Fitting a minibinder to a bacterial SGNH hydrolase-type esterase domain

How does a small protein cover a surface where oily side chains sit among charged ones? The site on this target, a bacterial SGNH hydrolase-type esterase domain-containing protein, mixes both along a helix and its neighboring loops. Burying nonpolar groups is generally favorable, but polar groups that lose their water need new partners.

Target sequence: MLYNGRGINDIGKGVTPENIVDNLYKIVKELKEHNIKPFIFSILYLSEKFDSWEKNNKSVKIVNEKIRNMCEKNSIQYIELNKVFSNNGKLRNEYCNDDGVHLNGMGYKKWSEKILPIIENEIYE

Starting binder sequence: MEKFKVIKREDGSVIAALLFDDEYFLLAEYDKNKNVKKITLINLKTFEIEEFSGEDPFNPKKYKAKSMEEIIEYVKKNGGKLEEVLKEALQ

Computed backbone of the complex, before any changes:
Amino acid sequence: MLYNGRGINDIGKGVTPENIVDNLYKIVKELKEHNIKPFIFSILYLSEKFDSWEKNNKSVKIVNEKIRNMCEKNSIQYIELNKVFSNNGKLRNEYCNDDGVHLNGMGYKKWSEKILPIIENEIYE
Amino acid sequence: MEKFKVIKREDGSVIAALLFDDEYFLLAEYDKNKNVKKITLINLKTFEIEEFSGEDPFNPKKYKAKSMEEIIEYVKKNGGKLEEVLKEALQ
């Protein structure tokens, strides 16, 4: 199982979208070679509470599109979180701390609710 | 790398562990009716622990462990065998 929590940090450090996706692809290949089924989550947008949210969210959109395309090309399940967590290309304020980037308790509760179906599939071993 | 493990308890409740960003360890507890009962978020770099109730997630209990050993004991006490995920991440 793979969660792409490092993507926003890489964007902040100026790593190109192509390198972010290439590094993710290398991880996915390693998991598949070991018969581990990968699941890839979209990078969450920043909230408007984060000072440079607009510039960073343009990059998030580009990176997520490239991640989605990579997942489709390689038959990997892609889980689009921003349909739930975001509105108008911004993380909803109800789900994040005052920094506009980290989830609060409501955010983690909602996230846990969205991963429950995946968890249930793992339980029936 | 993100790691994930799940345990179903005898009463039908579920507890899951997720390690992400090599920094955060999350425990999610679900009751037998699949409601989120409790979420524990542990920052492995700062040792900060937040416990969020599924019924009142805006008012977490916050505290800070003194050491990684305390975190491992906390996970052992509250997560069953899920401390194995944490120990692997610390290698």

All structures and binding outcomes here come from computation, and none has been measured. Each mutant is made from the best design so far, called the reference, and compared with it. Mutations are always in the binder.

1. Q: What does Y30F/V36Q/P57G do? Binder Y30 hydrogen-bonds to the backbone of target S112 and touches target L116, while loop residues V36 and P57 rest on target K109, and G105 and M106, respectively. A: Predicted affinity decreases sharply, and the starting design stays. No reliable bound arrangement emerges, so contacts cannot tell us which mutation is responsible.

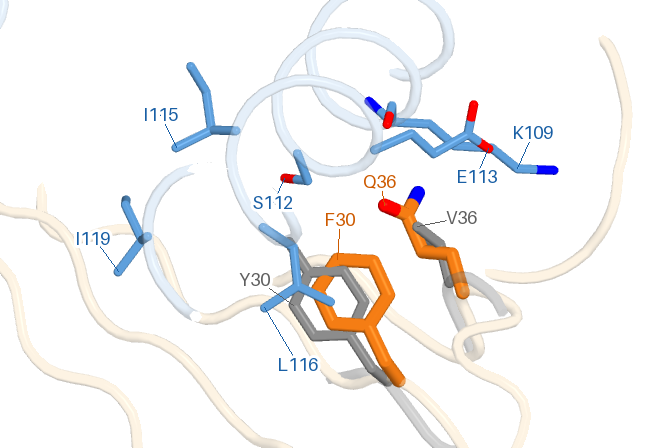
Y30F/V36Q near target K109, S112 and L116, with old side chains in gray, new ones in orange and target residues in blue. Dashes in these pictures mark polar contacts in a single prediction; the description keeps to bonds found in a majority of the models.

2. Q: Binder L18, on strand 2, lies against target W111. How does L18F fare? A: It scores above the reference and replaces it. F18 keeps that contact and also reaches target L2, I115 and I119. The larger ring probably fills nonpolar space that leucine leaves open.

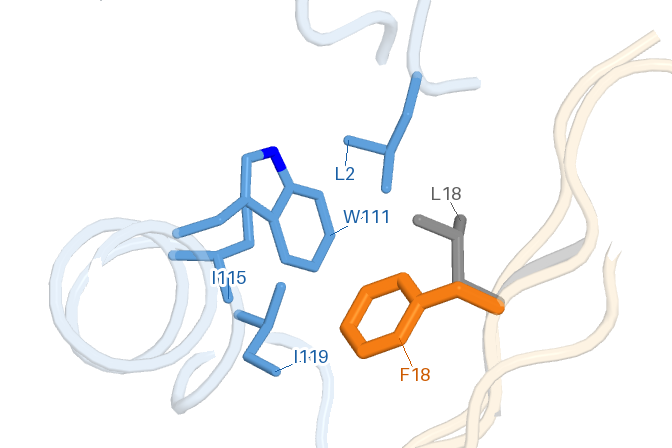
L18F among target L2, W111, I115 and I119.

3. Q: What about E2D/D21Y/G54R, all in loops? Binder E2 touches target L2 and Y3, D21 touches target R6, and the G54 backbone hydrogen-bonds to target K109. A: The mutant scores far below the reference and is dropped. Y21 still meets target R6, but D2 and R54 have no lasting partners, and binder I39 leaves target K109. Loosening these edges of the interface may explain the decline.

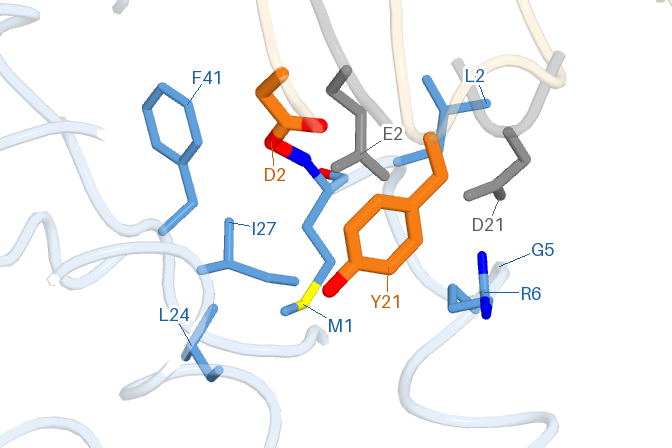
E2D/D21Y with target M1, L2, G5 and R6.

4. Q: Binder F18 sits among target L2, W111, I115 and I119, and Y30 lies on target S112 and L116. What follows from F18W/Y30L? A: Predicted affinity decreases steeply, so the reference stands. The binder can no longer be placed with confidence. Tryptophan may be too large, or leucine a poor substitute for a ring, but the effects cannot be separated.

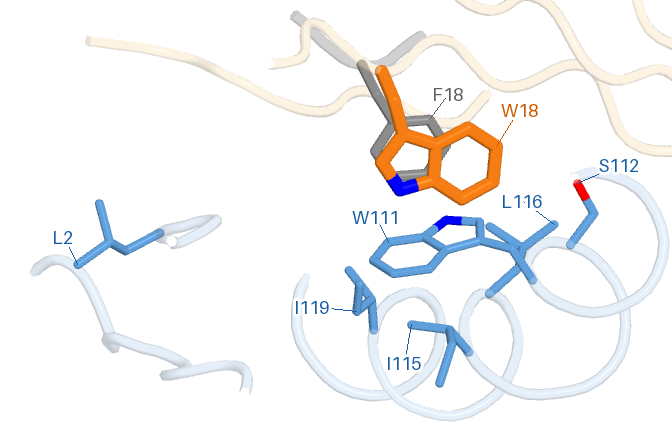
F18W with target L2, W111, I115 and I119.

5. Q: How does V6A/A28I compare? Binder V6, on strand 1, touches target I119 and I123 and shares a backbone hydrogen bond with target Y124. A28, on strand 3, only grazes target S112. A: Predicted affinity increases, and both mutations carry forward. I28 rests on target W111 and S112, binder L26 also gains W111, and A6 keeps only target I123. Adding bulk over the helix while trimming it at the edge may seat the sheet better.

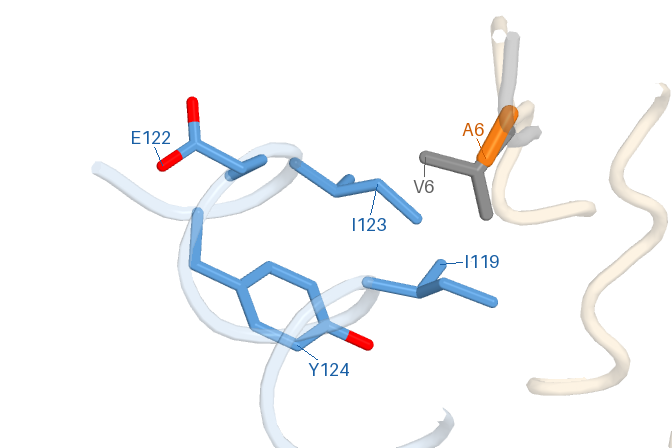
V6A near target I119, I123 and Y124.

6. Q: Binder I28 now covers target W111 and S112, while Y30 bonds to target S112 and touches L116 and I119. What does I28A/Y30F do? A: It scores below the reference and is set aside. A28 hardly reaches the target, F30 lacks the hydrogen bond, and binder L26 and K8 lose target W111 and Y124, respectively. Thinner packing around W111 is a plausible cause, though neither mutation is isolated here.

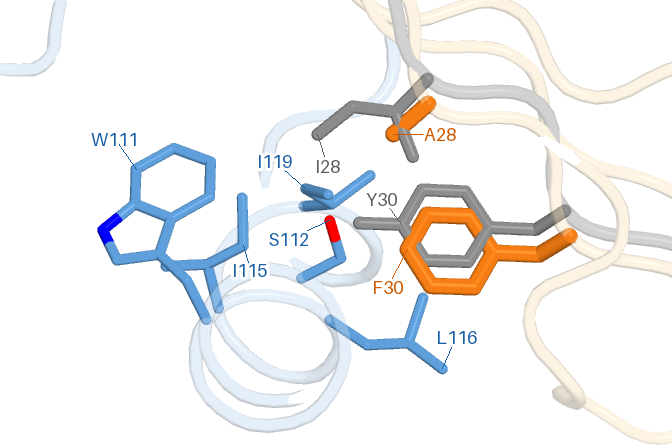
I28A/Y30F beside target W111, S112, L116 and I119.

7. Q: What is the effect of F20L, at a binder loop position touching target Y3 and W111? A: Predicted affinity is about the same, and the reference is retained. L20 meets only target Y3, and the salt bridge from binder D21 to target R6 disappears. A smaller nonpolar side chain apparently suffices.

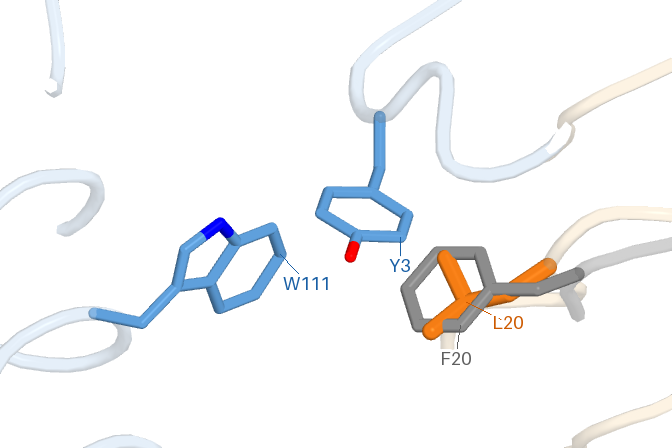
F20L next to target Y3 and W111.

8. Q: Binder K8 hydrogen-bonds to target Y124, and K34 lies on target L116 while forming a salt bridge with target E120. How does K8Q/K34E fare? A: Predicted affinity decreases, and both lysines stay. Q8 shifts to target I123, while E34 keeps target L116 but puts a negative charge beside E120. Turning attraction into repulsion probably contributes, as may the lost hydrogen bond.

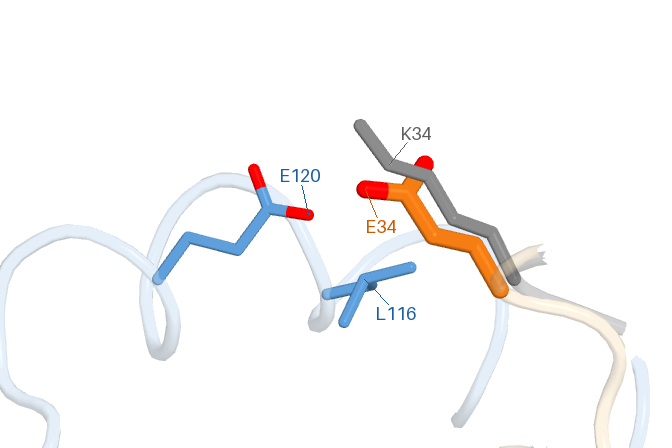
K34E with target L116 and E120.

9. Q: What happens with A6G/F52K? Binder A6 touches target I123, and F52, on strand 5, covers target G105 and Y108. A: The mutant scores far below the reference and is discarded. K52 retains only target G105, and G6 trades its packing for a backbone hydrogen bond with target Y124. Losing the aromatic contact with target Y108 is a likely cost, although glycine may also loosen strand 1.

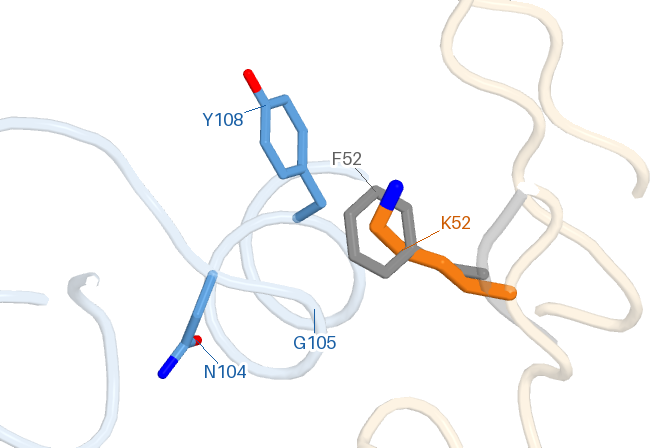
F52K near target N104, G105 and Y108.

10. Q: Binder K8 bonds to target Y124, F20 touches target Y3 and W111, and loop residue F58 leans on target M106. What does K8R/F20L/F58N bring? A: It scores above the reference and takes its place. R8 forms a salt bridge with target E120, and L20 keeps target Y3. N58 still touches target M106 and now hydrogen-bonds to the backbone there and at G105. Since F20L alone is neutral, the new polar contacts probably supply the gain.

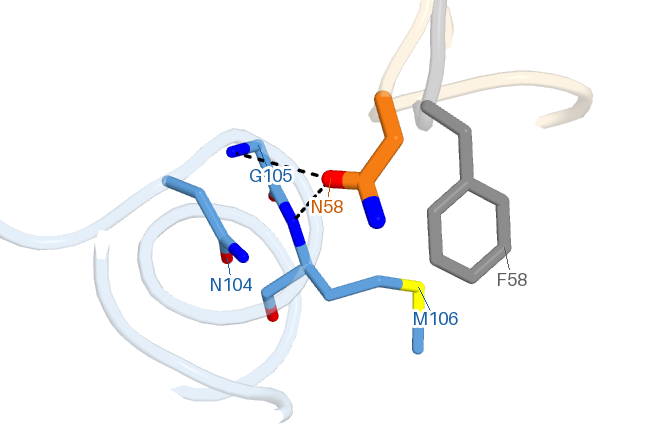
F58N beside target N104, G105 and M106.

11. Q: Binder I15, on strand 2, has no persistent target partner. What does I15V change? A: The mutant scores about level with the reference and is not adopted. V15 makes no lasting contact either, which likely explains why removing a methyl group matters so little.

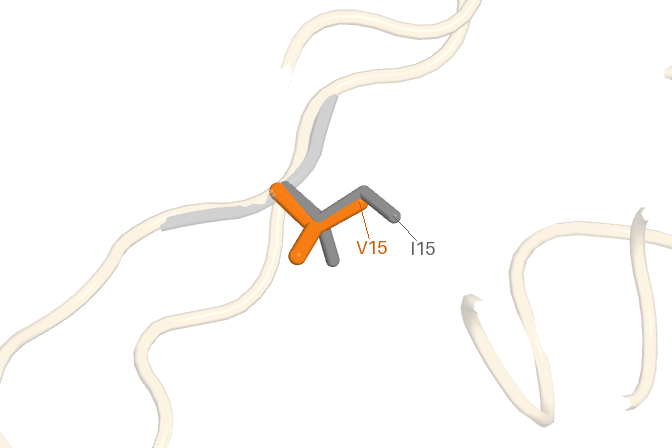
I15V, with no target residue near enough to draw.

12. Q: How does F4Y/L41F compare? Binder F4, on strand 1, touches target M1, I119 and E122, and L41, on strand 4, meets target Y108. A: Predicted affinity decreases, leaving the reference in place. Y4 exchanges target M1 for F39, F41 remains on target Y108, and binder L20 loses target Y3. The ring at 41 may crowd the interface, but the contacts offer no clear explanation.

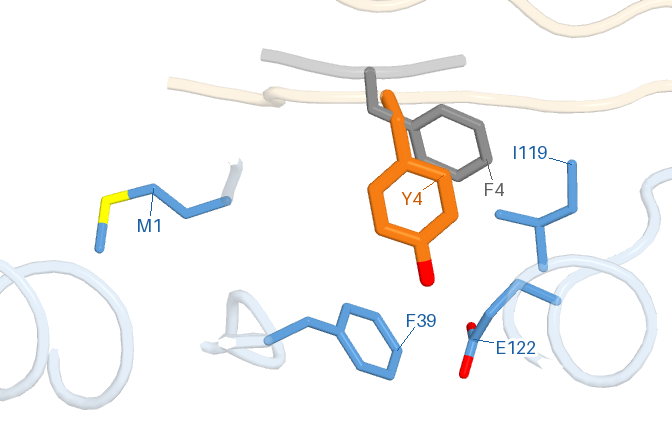
F4Y among target M1, F39, I119 and E122.

13. Q: Binder Y30 hydrogen-bonds to the target S112 backbone and lies across target S112, L116 and I119. What does Y30F do alone? A: Predicted affinity is essentially unchanged, and tyrosine stays. F30 preserves the packing without the bond, so the hydroxyl seems dispensable. Although the backgrounds differ, this points toward V36Q or P57G as the problem in mutant 1, and I28A in mutant 6.

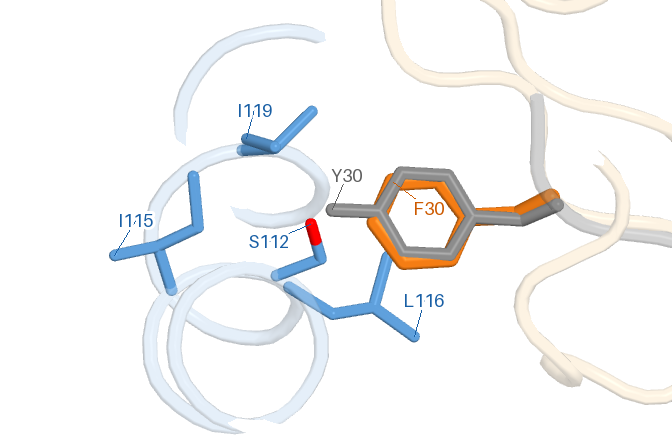
Y30F against target S112, I115, L116 and I119.

14. Q: What comes of F4Y/A16L? Binder F4 contacts target M1, I119 and E122, and A16, on strand 2, touches target I119. A: Predicted affinity increases, making this the reference. Y4 adds target F39 while keeping the earlier partners, and L16 reaches target I115. Binder F18 and Y30 give up target I119, but K5 and A6 engage target Y124. The pair may improve the fit along the helix and the tail beyond it, which casts suspicion on L41F in mutant 12.

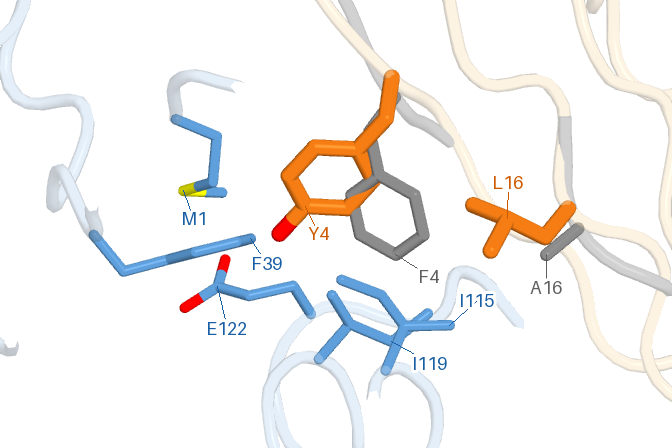
F4Y/A16L with target M1, F39, I115, I119 and E122.

15. Q: Binder R8 now touches target I123, pairs its backbone with target Y124 and forms a salt bridge with target E125. L20 meets target Y3 and W111, and D22 has no regular partner. How does R8K/L20D/D22A fare? A: It scores below the reference and is not kept. K8 merely rests on target Y124, D20 scarcely reaches target Y3, and A22 remains unengaged. Both a looser hold on the tail and a charge beside aromatic rings could be costly.

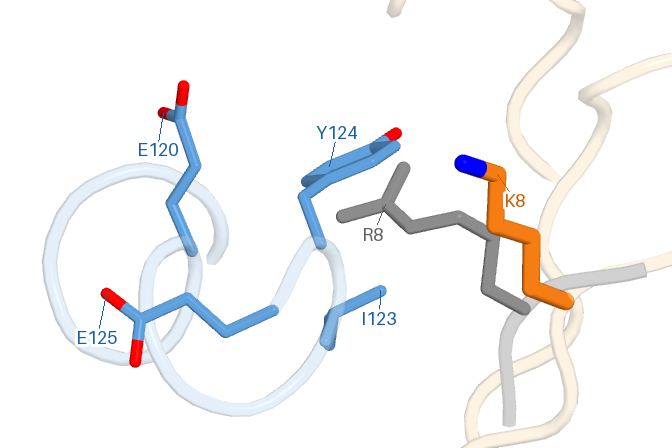
R8K near target E120, I123, Y124 and E125.

16. Q: What about L20F/N58F? Binder L20 lies on target Y3 and W111, and N58 bonds to the backbone of target G105 and M106. A: Predicted affinity decreases, so the reference holds. F20 touches only target W111, and F58 meets target M106 without hydrogen bonds. Because leucine and phenylalanine perform alike in mutant 7, losing the amide at 58 is the likelier cause.

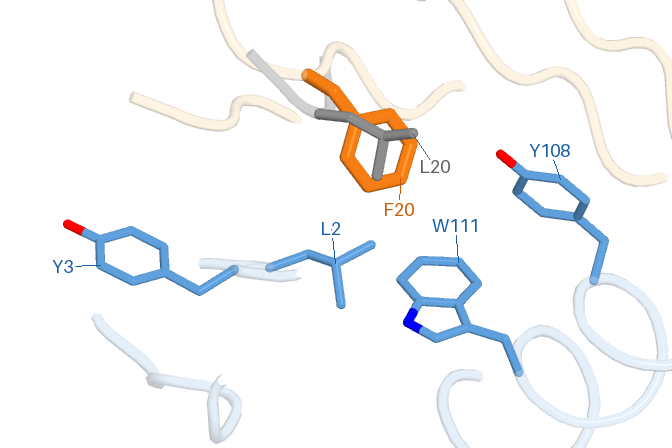
L20F with target L2, Y3, Y108 and W111.

17. Q: Binder A6 touches target I123 and shares a backbone hydrogen bond with target Y124. What does A6I do? A: The mutant scores below the reference, and alanine stays. I6 still meets target I123, but the backbone bonds from binder positions 6 and 8 to target Y124 vanish. Isoleucine, bulkier than either alanine or the original valine, probably pushes the target's tail away from strand 1.

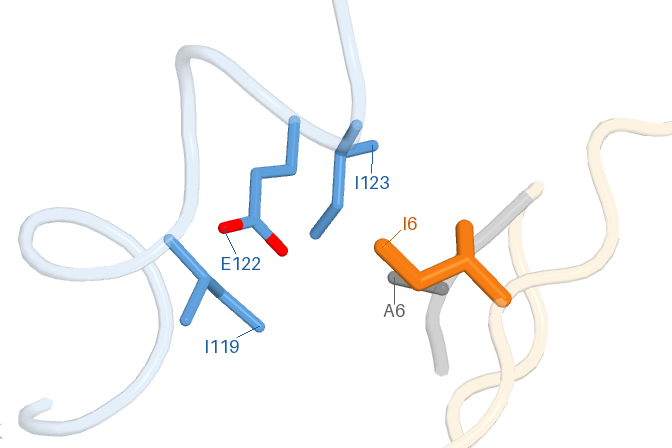
A6I beside target I119, E122 and I123.

The best design overall is mutant 14, which carries F4Y/V6A/K8R/A16L/L18F/F20L/A28I/F58N. It scores far above the starting design, and its interface is predicted with confidence.

Final binder sequence: MEKYKAIRREDGSVILAFLLDDEYFLLIEYDKNKNVKKITLINLKTFEIEEFSGEDPNNPKKYKAKSMEEIIEYVKKNGGKLEEVLKEALQ

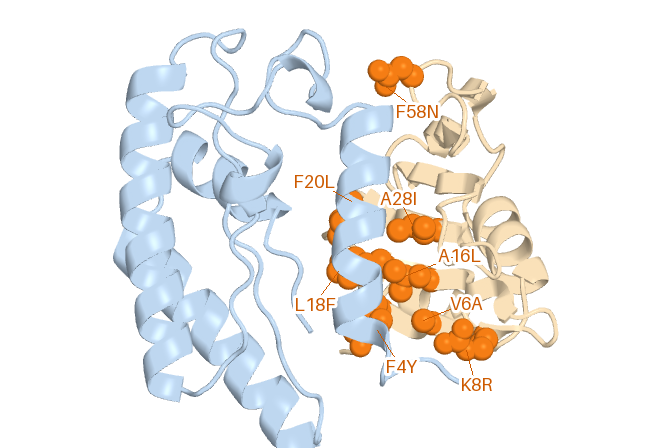
The final complex, with the target in pale blue, the binder in pale orange and side chains that differ from the start as orange spheres.

So what does this target want? The predictions favor a nonpolar sheet face fitted over target Y108, W111, I115, L116 and I119. Phenylalanine at binder position 18 has the most direct support, and isoleucine at 28 is backed by paired changes in both directions. Tyrosine at 4 and leucine at 16 are favored together. Position 30 accepts tyrosine or phenylalanine, position 20 accepts leucine or phenylalanine, and binder L41 and F52 cover target Y108.

Around that core, the predictions favor matched polar groups: asparagine at binder position 58 for the backbone of target G105 and M106, lysine at 34 for target E120, and arginine at 8 near the acidic end of the target chain. Alanine at 6 appears to leave room for backbone pairing with target Y124.

The clearest thing to avoid is isoleucine at binder position 6. The predictions also disfavor acidic residues at 20 or 34, lysine at 52, phenylalanine at 41, the F18W/Y30L pair, and the loop substitutions tried at 36, 54 and 57. Those warnings all come from combined mutations, so the cost of each one remains uncertain.